How can a small protein cover exposed hydrophobic side chains when glutamates, an arginine and a loop with polar backbone groups lie right beside them? That is the problem posed by this site on an HTH cro/C1-type domain-containing protein.

Target sequence: MEKLKNVHPGEILLEEFLRPMNISQNGLARAIGVSPRRINEIVLGKRAITADTALRLAKALGTSVQFWMGLQDEYDLREAQGIIASQLDSIQRLAA

Starting minibinder, 63 residues: SKDVIELFNEYKAQKLERIKNAKNLDELKVILDEIVAEIEGDGVPVSPLMRKFFLMVLSRIAQ

The predicted pose of the binder on its target:
């Protein structure tokens, strides 16, 4: 199967929320009580969305918490799968 | 109300065997088009970026 580029939750935050809503990164940081650096690093794909951040984003942006946690989980799964693919191939299902 | 991720997971679950048996990306895109149509039928828009994200998820499941 062709290998697709991973999608970081920060790209979704920027392109689906901040840009259309005309909200700056500094404005978001101020609204949810976190540093502008945290928001900038998330948007740049350098920082994961933690549960703490997901709760704050959900409140401010009108999403579920599961929206952000789900995006982060899929990003993490795809990154890990790319790194440990050969090790996964060697693992056998355990018998009951 | 349910967001786009919750709806995706529900409709994906209904098609899981087809996803796992898909032989190439084109088959996954057909399945994704069906899921997106169902989500949009519920009144929730699906952007091009979210489509890209969902295709990535289906590709991961299909291997």

All structures and effects described here come from computation, and none from experiment. Each design edits the binder and is compared with the baseline, the best design up to that point.

## Design 1

Binder Ser47, in a loop, hydrogen-bonds to target Glu16. What does Ser47His do?

Prediction: The edit is severely damaging, and the binder cannot be placed reliably. A ring may not fit where the small hydroxyl sits.

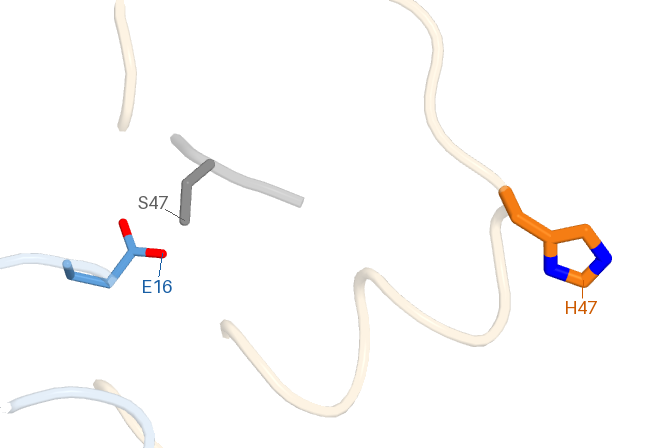
Ser47His laid onto the baseline pose by target Glu16, with the old side chain gray, the new one orange and target residues blue. Throughout, dashed lines are the polar contacts of just the one model drawn; a bond that most other predictions lack is treated as absent in the text.

## Design 2

Binder Val4 touches target Phe67, binder Met56 touches target Asn6 and Arg78, and binder Arg60 forms a salt bridge with target Glu74. How does Val4Met/Met56Asp/Arg60Asn fare?

Prediction: It comes out far behind, with no dependable model of the complex. Making the binder more negative near Glu74 may contribute, though no edit is isolated.

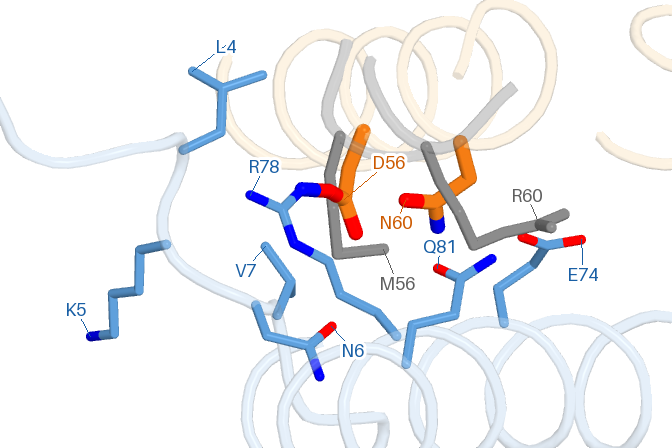
Met56Asp and Arg60Asn with target Asn6, Glu74 and Arg78.

## Design 3

Ser59, in binder helix 3, only grazes target Met1, Leu4 and Arg78. What follows from Ser59Asn?

Prediction: The modelled interaction gets stronger, and the edit joins the baseline. Asparagine rests against target Leu4 and hydrogen-bonds to Arg78 and the backbone of Glu2 and Leu4. Its amide probably spans a gap that serine cannot.

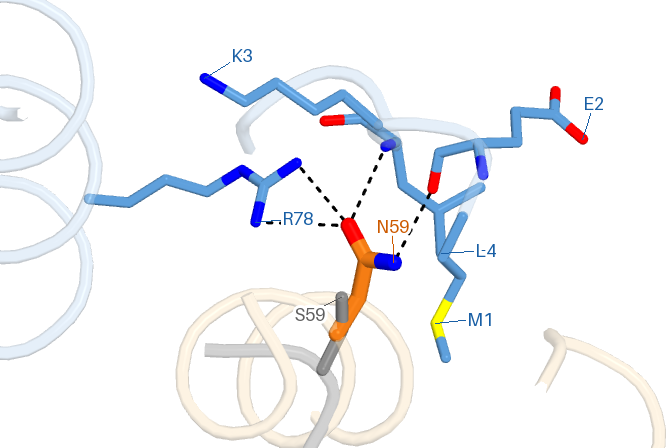
Ser59Asn with target Glu2, Leu4 and Arg78.

## Design 4

Binder Asp3 hydrogen-bonds to target Ser64, binder Leu55 touches target Leu4, and binder Arg60 engages target Glu74, Leu77, Arg78 and Gln81. What about Asp3Gly/Leu55Arg/Arg60Pro?

Prediction: The effect is strongly negative. Arg55 still touches Leu4, but glycine lets go of Ser64 and proline keeps only a backbone hydrogen bond to Gln81. The lost salt bridge and strain from proline in helix 3 are plausible contributors.

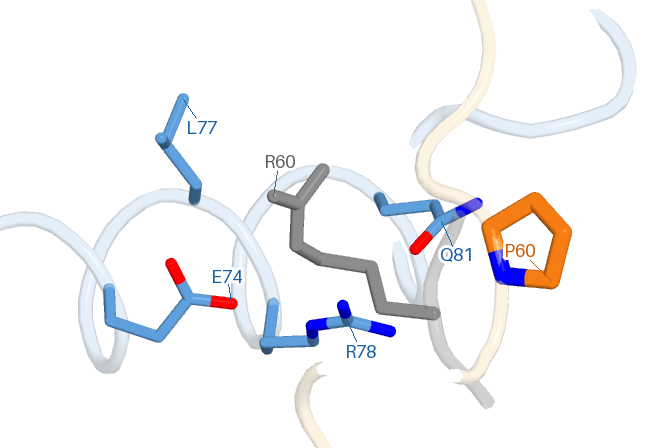
Arg60Pro with target Glu74, Leu77, Arg78 and Gln81.

## Design 5

Binder Met56 lies against target Arg78, while binder Asn59 holds the target's N-terminal loop. Where does Met56Gln/Asn59Gln rank?

Prediction: It comes out behind. Gln56 adds hydrogen bonds to target Asn6, Val7 and Arg78, and Gln59 retains asparagine's partners, although binder Ala62 leaves target Met1. These contacts do not readily explain the decline.

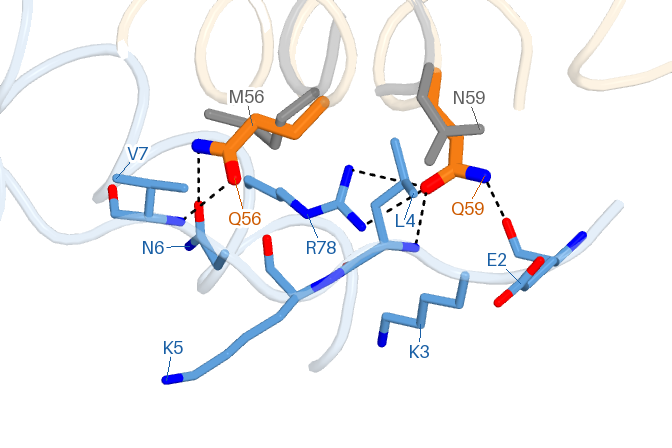
Met56Gln/Asn59Gln with target Glu2 through Val7 and Arg78.

## Design 6

Glu6 and Lys15, in binder helix 1, make no lasting contact with the target. What is the effect of Glu6Gln/Lys15His?

Prediction: The pair is advantageous and is carried forward. Neither new residue makes a lasting contact either, so the cause is unclear. Removing a negative charge that could repel an acidic site is one possibility.

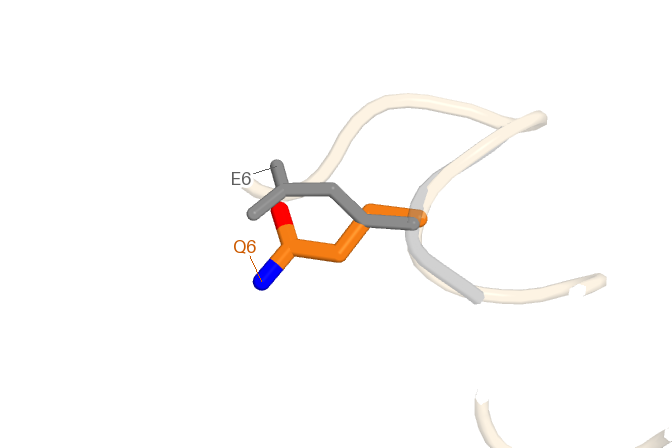
Glu6Gln, with no target residue near enough to draw.

## Design 7

The binder's Ile5 touches target Phe67 and Leu71, its Ser47 bonds to target Glu16, and its Val57 touches target Glu74. How does Ile5Gln/Ser47Phe/Val57His compare?

Prediction: The modelled interaction gets much weaker. Gln5 hydrogen-bonds to the Phe67 backbone and His57 to Glu74, but position 5 loses Leu71 and position 47 its hydrogen bond. Binder Phe53 also leaves target Val7 and Ile12. New polar contacts seem a poor exchange for hydrophobic packing.

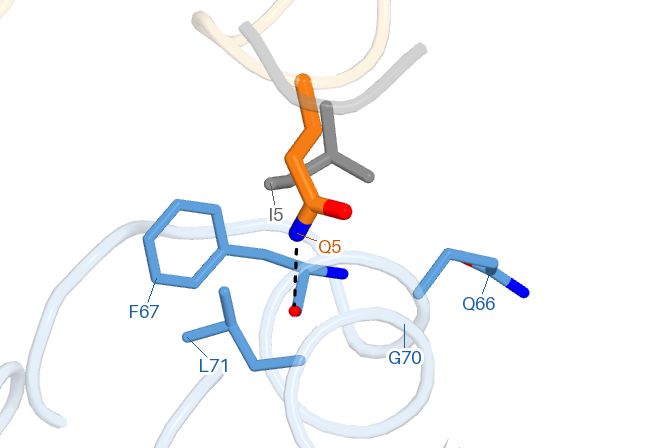
Ile5Gln with target Gln66, Phe67, Gly70 and Leu71.

## Design 8

Binder Arg60 pairs with target Glu74 and lies along Leu77, Arg78 and Gln81. What happens with Arg60Glu?

Prediction: This single edit is highly damaging. Glutamate touches only Arg78, and binder Asn59 loses hydrogen bonds too. Arginine's positive charge and long reach both appear to suit this target helix.

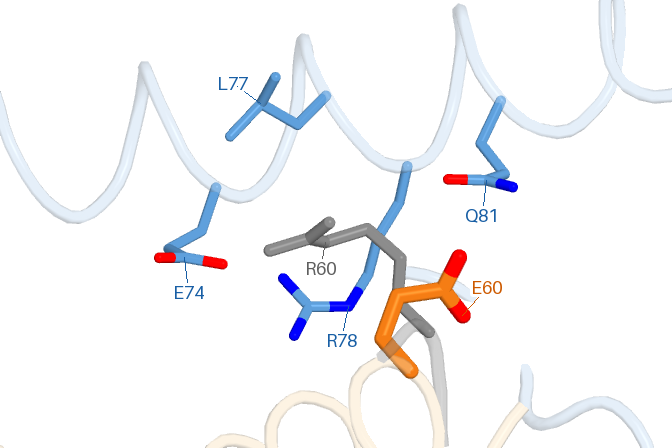
Arg60Glu with target Glu74, Leu77, Arg78 and Gln81.

## Design 9

Binder Val57 sits against target Glu74, and binder Gln63 against target Lys3. What does Val57Glu/Gln63Glu bring?

Prediction: The design falls far behind. Glu63 gains a salt bridge to target Arg78, but Glu57 puts a negative charge beside Glu74. That repulsion may outweigh the gain.

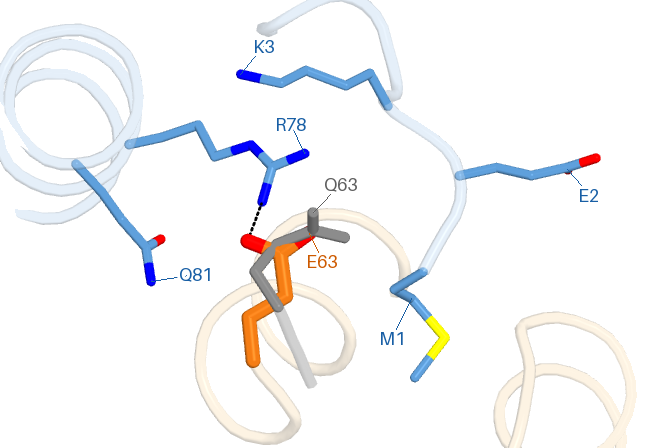
Gln63Glu with target Lys3, Arg78 and Gln81.

## Design 10

Leu25, in binder helix 2, touches target Met1, Glu2 and Leu4, and binder Met56 spans target Val7 and Arg78. How does Leu25Met/Met56Ala do?

Prediction: There is a large negative effect. Met25 keeps the same partners, whereas Ala56 retains Arg78 but no longer reaches Val7. Shortening residue 56 is the likelier cause, though it is not tested alone.

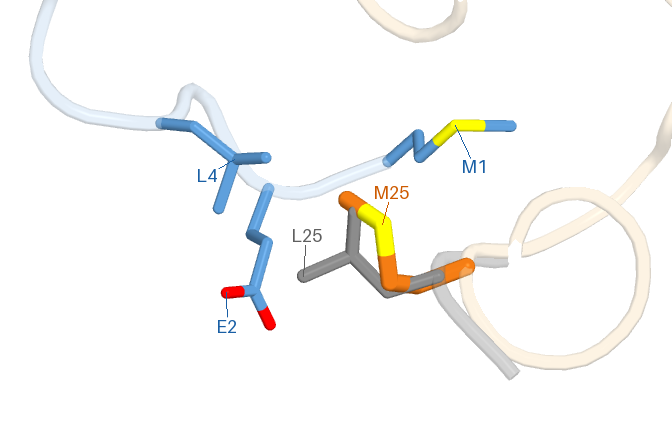
Leu25Met with target Met1, Glu2 and Leu4.

## Design 11

Binder Leu49 nestles among target Glu11, Ile12, Glu15 and Glu16. What comes of Leu49Lys?

Prediction: The modelled interaction weakens sharply. Lysine forms salt bridges with Glu11 and Glu15, yet binder Lys52 loses target Val7 and binder Phe53 loses Ile12. Leucine's nonpolar shape probably supports the surrounding packing in a way that charge pairing cannot replace.

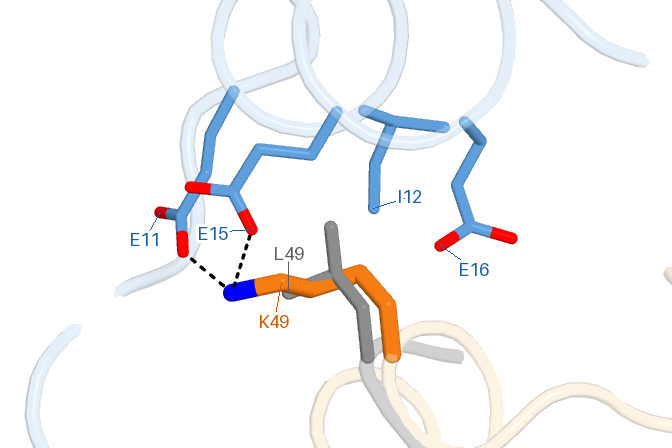
Leu49Lys with target Glu11, Ile12, Glu15 and Glu16.

## Design 12

The binder's Ile5 meets target Phe67 and Leu71, its Leu28 meets target Met1, and its Phe53 covers target Val7, Ile12, Leu71 and Glu74. What does Ile5Ala/Leu28His/Phe53Glu do?

Prediction: It is heavily damaging and yields no trustworthy bound arrangement. Burying a carboxylate in the hydrophobic patch could be costly, but all three edits may share the blame.

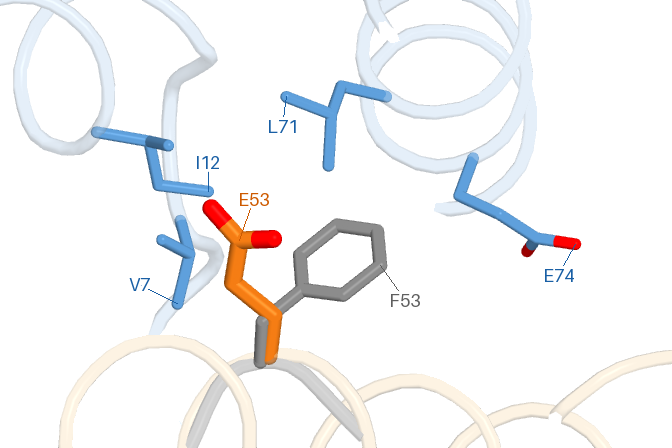
Phe53Glu laid onto the baseline pose, with target Val7, Ile12, Leu71 and Glu74.

## Design 13

Binder Phe53 reaches from helix 3 to target Val7, Ile12, Leu71 and Glu74. How does another ring, Phe53His, perform?

Prediction: It comes out far behind. Histidine keeps the other partners but loses Ile12, and binder Asn59 loses hydrogen bonds. The patch seems to need a larger, less polar ring.

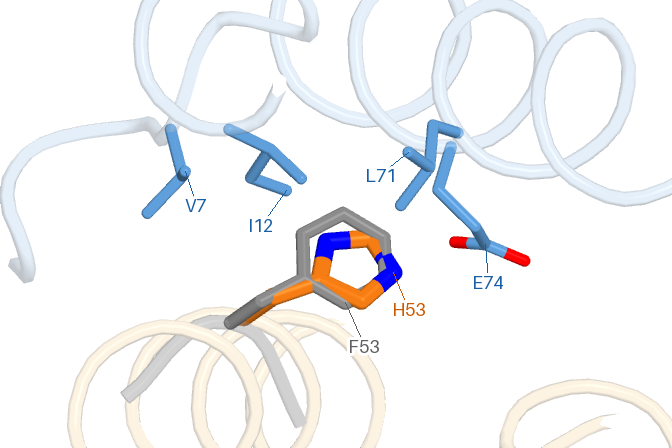
Phe53His with target Val7, Ile12, Leu71 and Glu74.

## Design 14

Binder Glu38 has no stable target partner, while binder Asn59 bonds to target Arg78 and the backbone of Glu2 and Leu4. Where does Glu38Leu/Asn59Glu land?

Prediction: Its effect is strongly negative. Leu38 stays off the interface, and Glu59 forms a salt bridge with Arg78 but loses the backbone bonds. Unlike an amide, a carboxylate cannot donate hydrogen bonds, which may explain this.

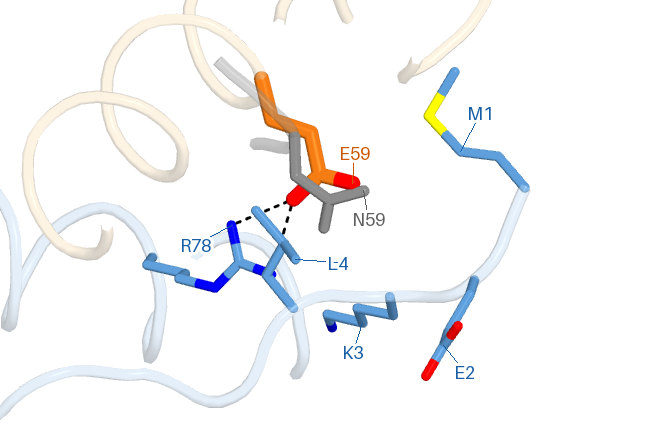
Asn59Glu with target Glu2, Leu4 and Arg78.

## Design 15

Binder Val4 touches target Phe67, and binder loop residues Lys23 and Asn24 just brush target Met1. What about Val4Ile/Lys23Glu/Asn24Thr?

Prediction: The design comes out ahead and becomes the baseline. Each position keeps its partner. The larger isoleucine may cover Phe67 better, but the loop edits could matter as much.

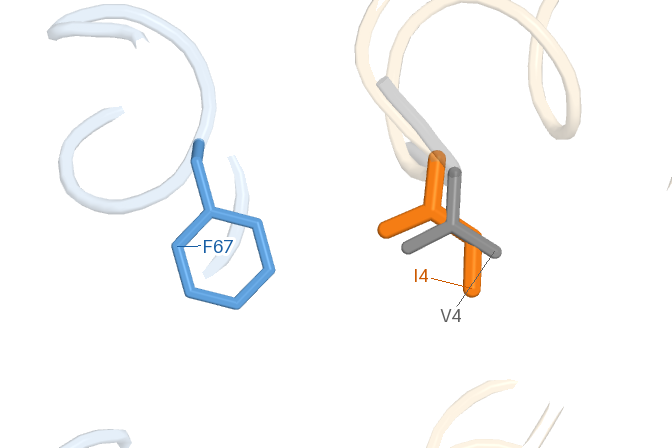
Val4Ile with target Phe67.

## Design 16

Binder Lys52 touches target Val7 and forms a salt bridge with Glu11. What does Lys52Arg do?

Prediction: The edit is tolerated, ranking about level, and the baseline keeps lysine. Arginine loses Val7 but preserves the salt bridge, suggesting that either positive side chain serves.

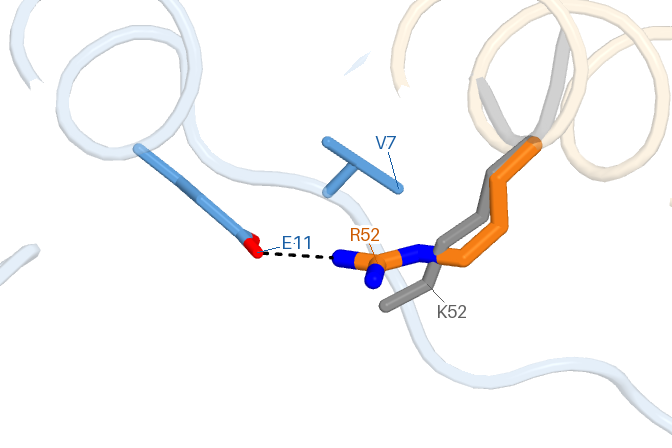
Lys52Arg with target Val7 and Glu11.

## Design 17

Binder Phe53 covers target Val7, Ile12, Leu71 and Glu74, and binder Asn59 bonds to the target backbone at Glu2 and Leu4. How does Phe53Thr/Asn59Trp fare?

Prediction: The modelled interaction gets far weaker. Threonine scarcely reaches the hydrophobic patch, and tryptophan lies on target Met1 and Leu4 without the backbone bonds. Either loss could account for the result.

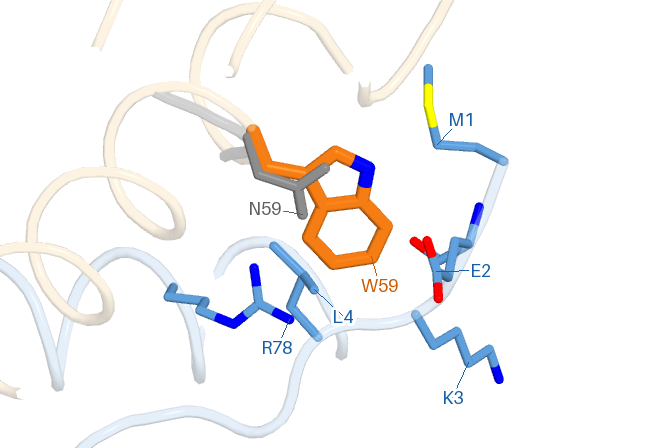
Asn59Trp with target Met1, Glu2, Leu4 and Arg78.

## What the target wants

Design 15 is the best overall and comes out far ahead of the start in the prediction. It carries Val4Ile/Glu6Gln/Lys15His/Lys23Glu/Asn24Thr/Ser59Asn.

Final sequence: SKDIIQLFNEYKAQHLERIKNAETLDELKVILDEIVAEIEGDGVPVSPLMRKFFLMVLNRIAQ

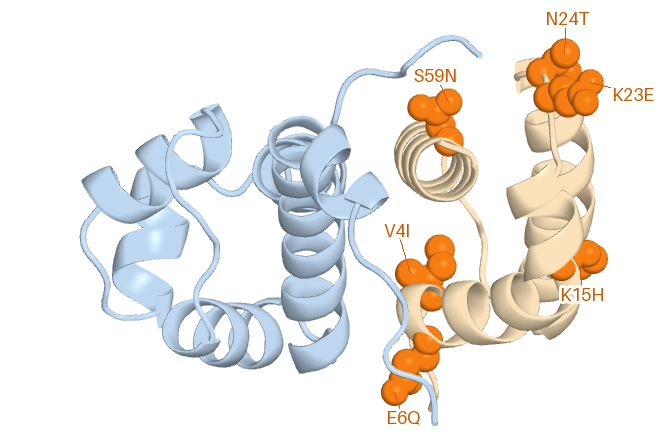
The final complex, with the target pale blue, the binder pale orange and side chains that differ from the start as orange spheres.

The predictions favor an interface carried mainly by binder helix 3. At its center, they favor hydrophobic side chains: Phe53 over target Val7, Ile12 and Leu71, and Leu49 against Ile12 and the nearby glutamates. Around these they favor well-matched polar groups: the binder's small Ser47 for target Glu16, its Asn59 for the target's N-terminal backbone, its Arg60 for target Glu74, and lysine or arginine at 52 for target Glu11. Combined edits suggest, less firmly, keeping binder positions 4, 5, 56 and 57 hydrophobic and no smaller.

The predictions disfavor acidic residues near target Glu74, smaller or polar replacements for binder Phe53, and new salt bridges that come at the cost of hydrophobic packing or backbone hydrogen bonds.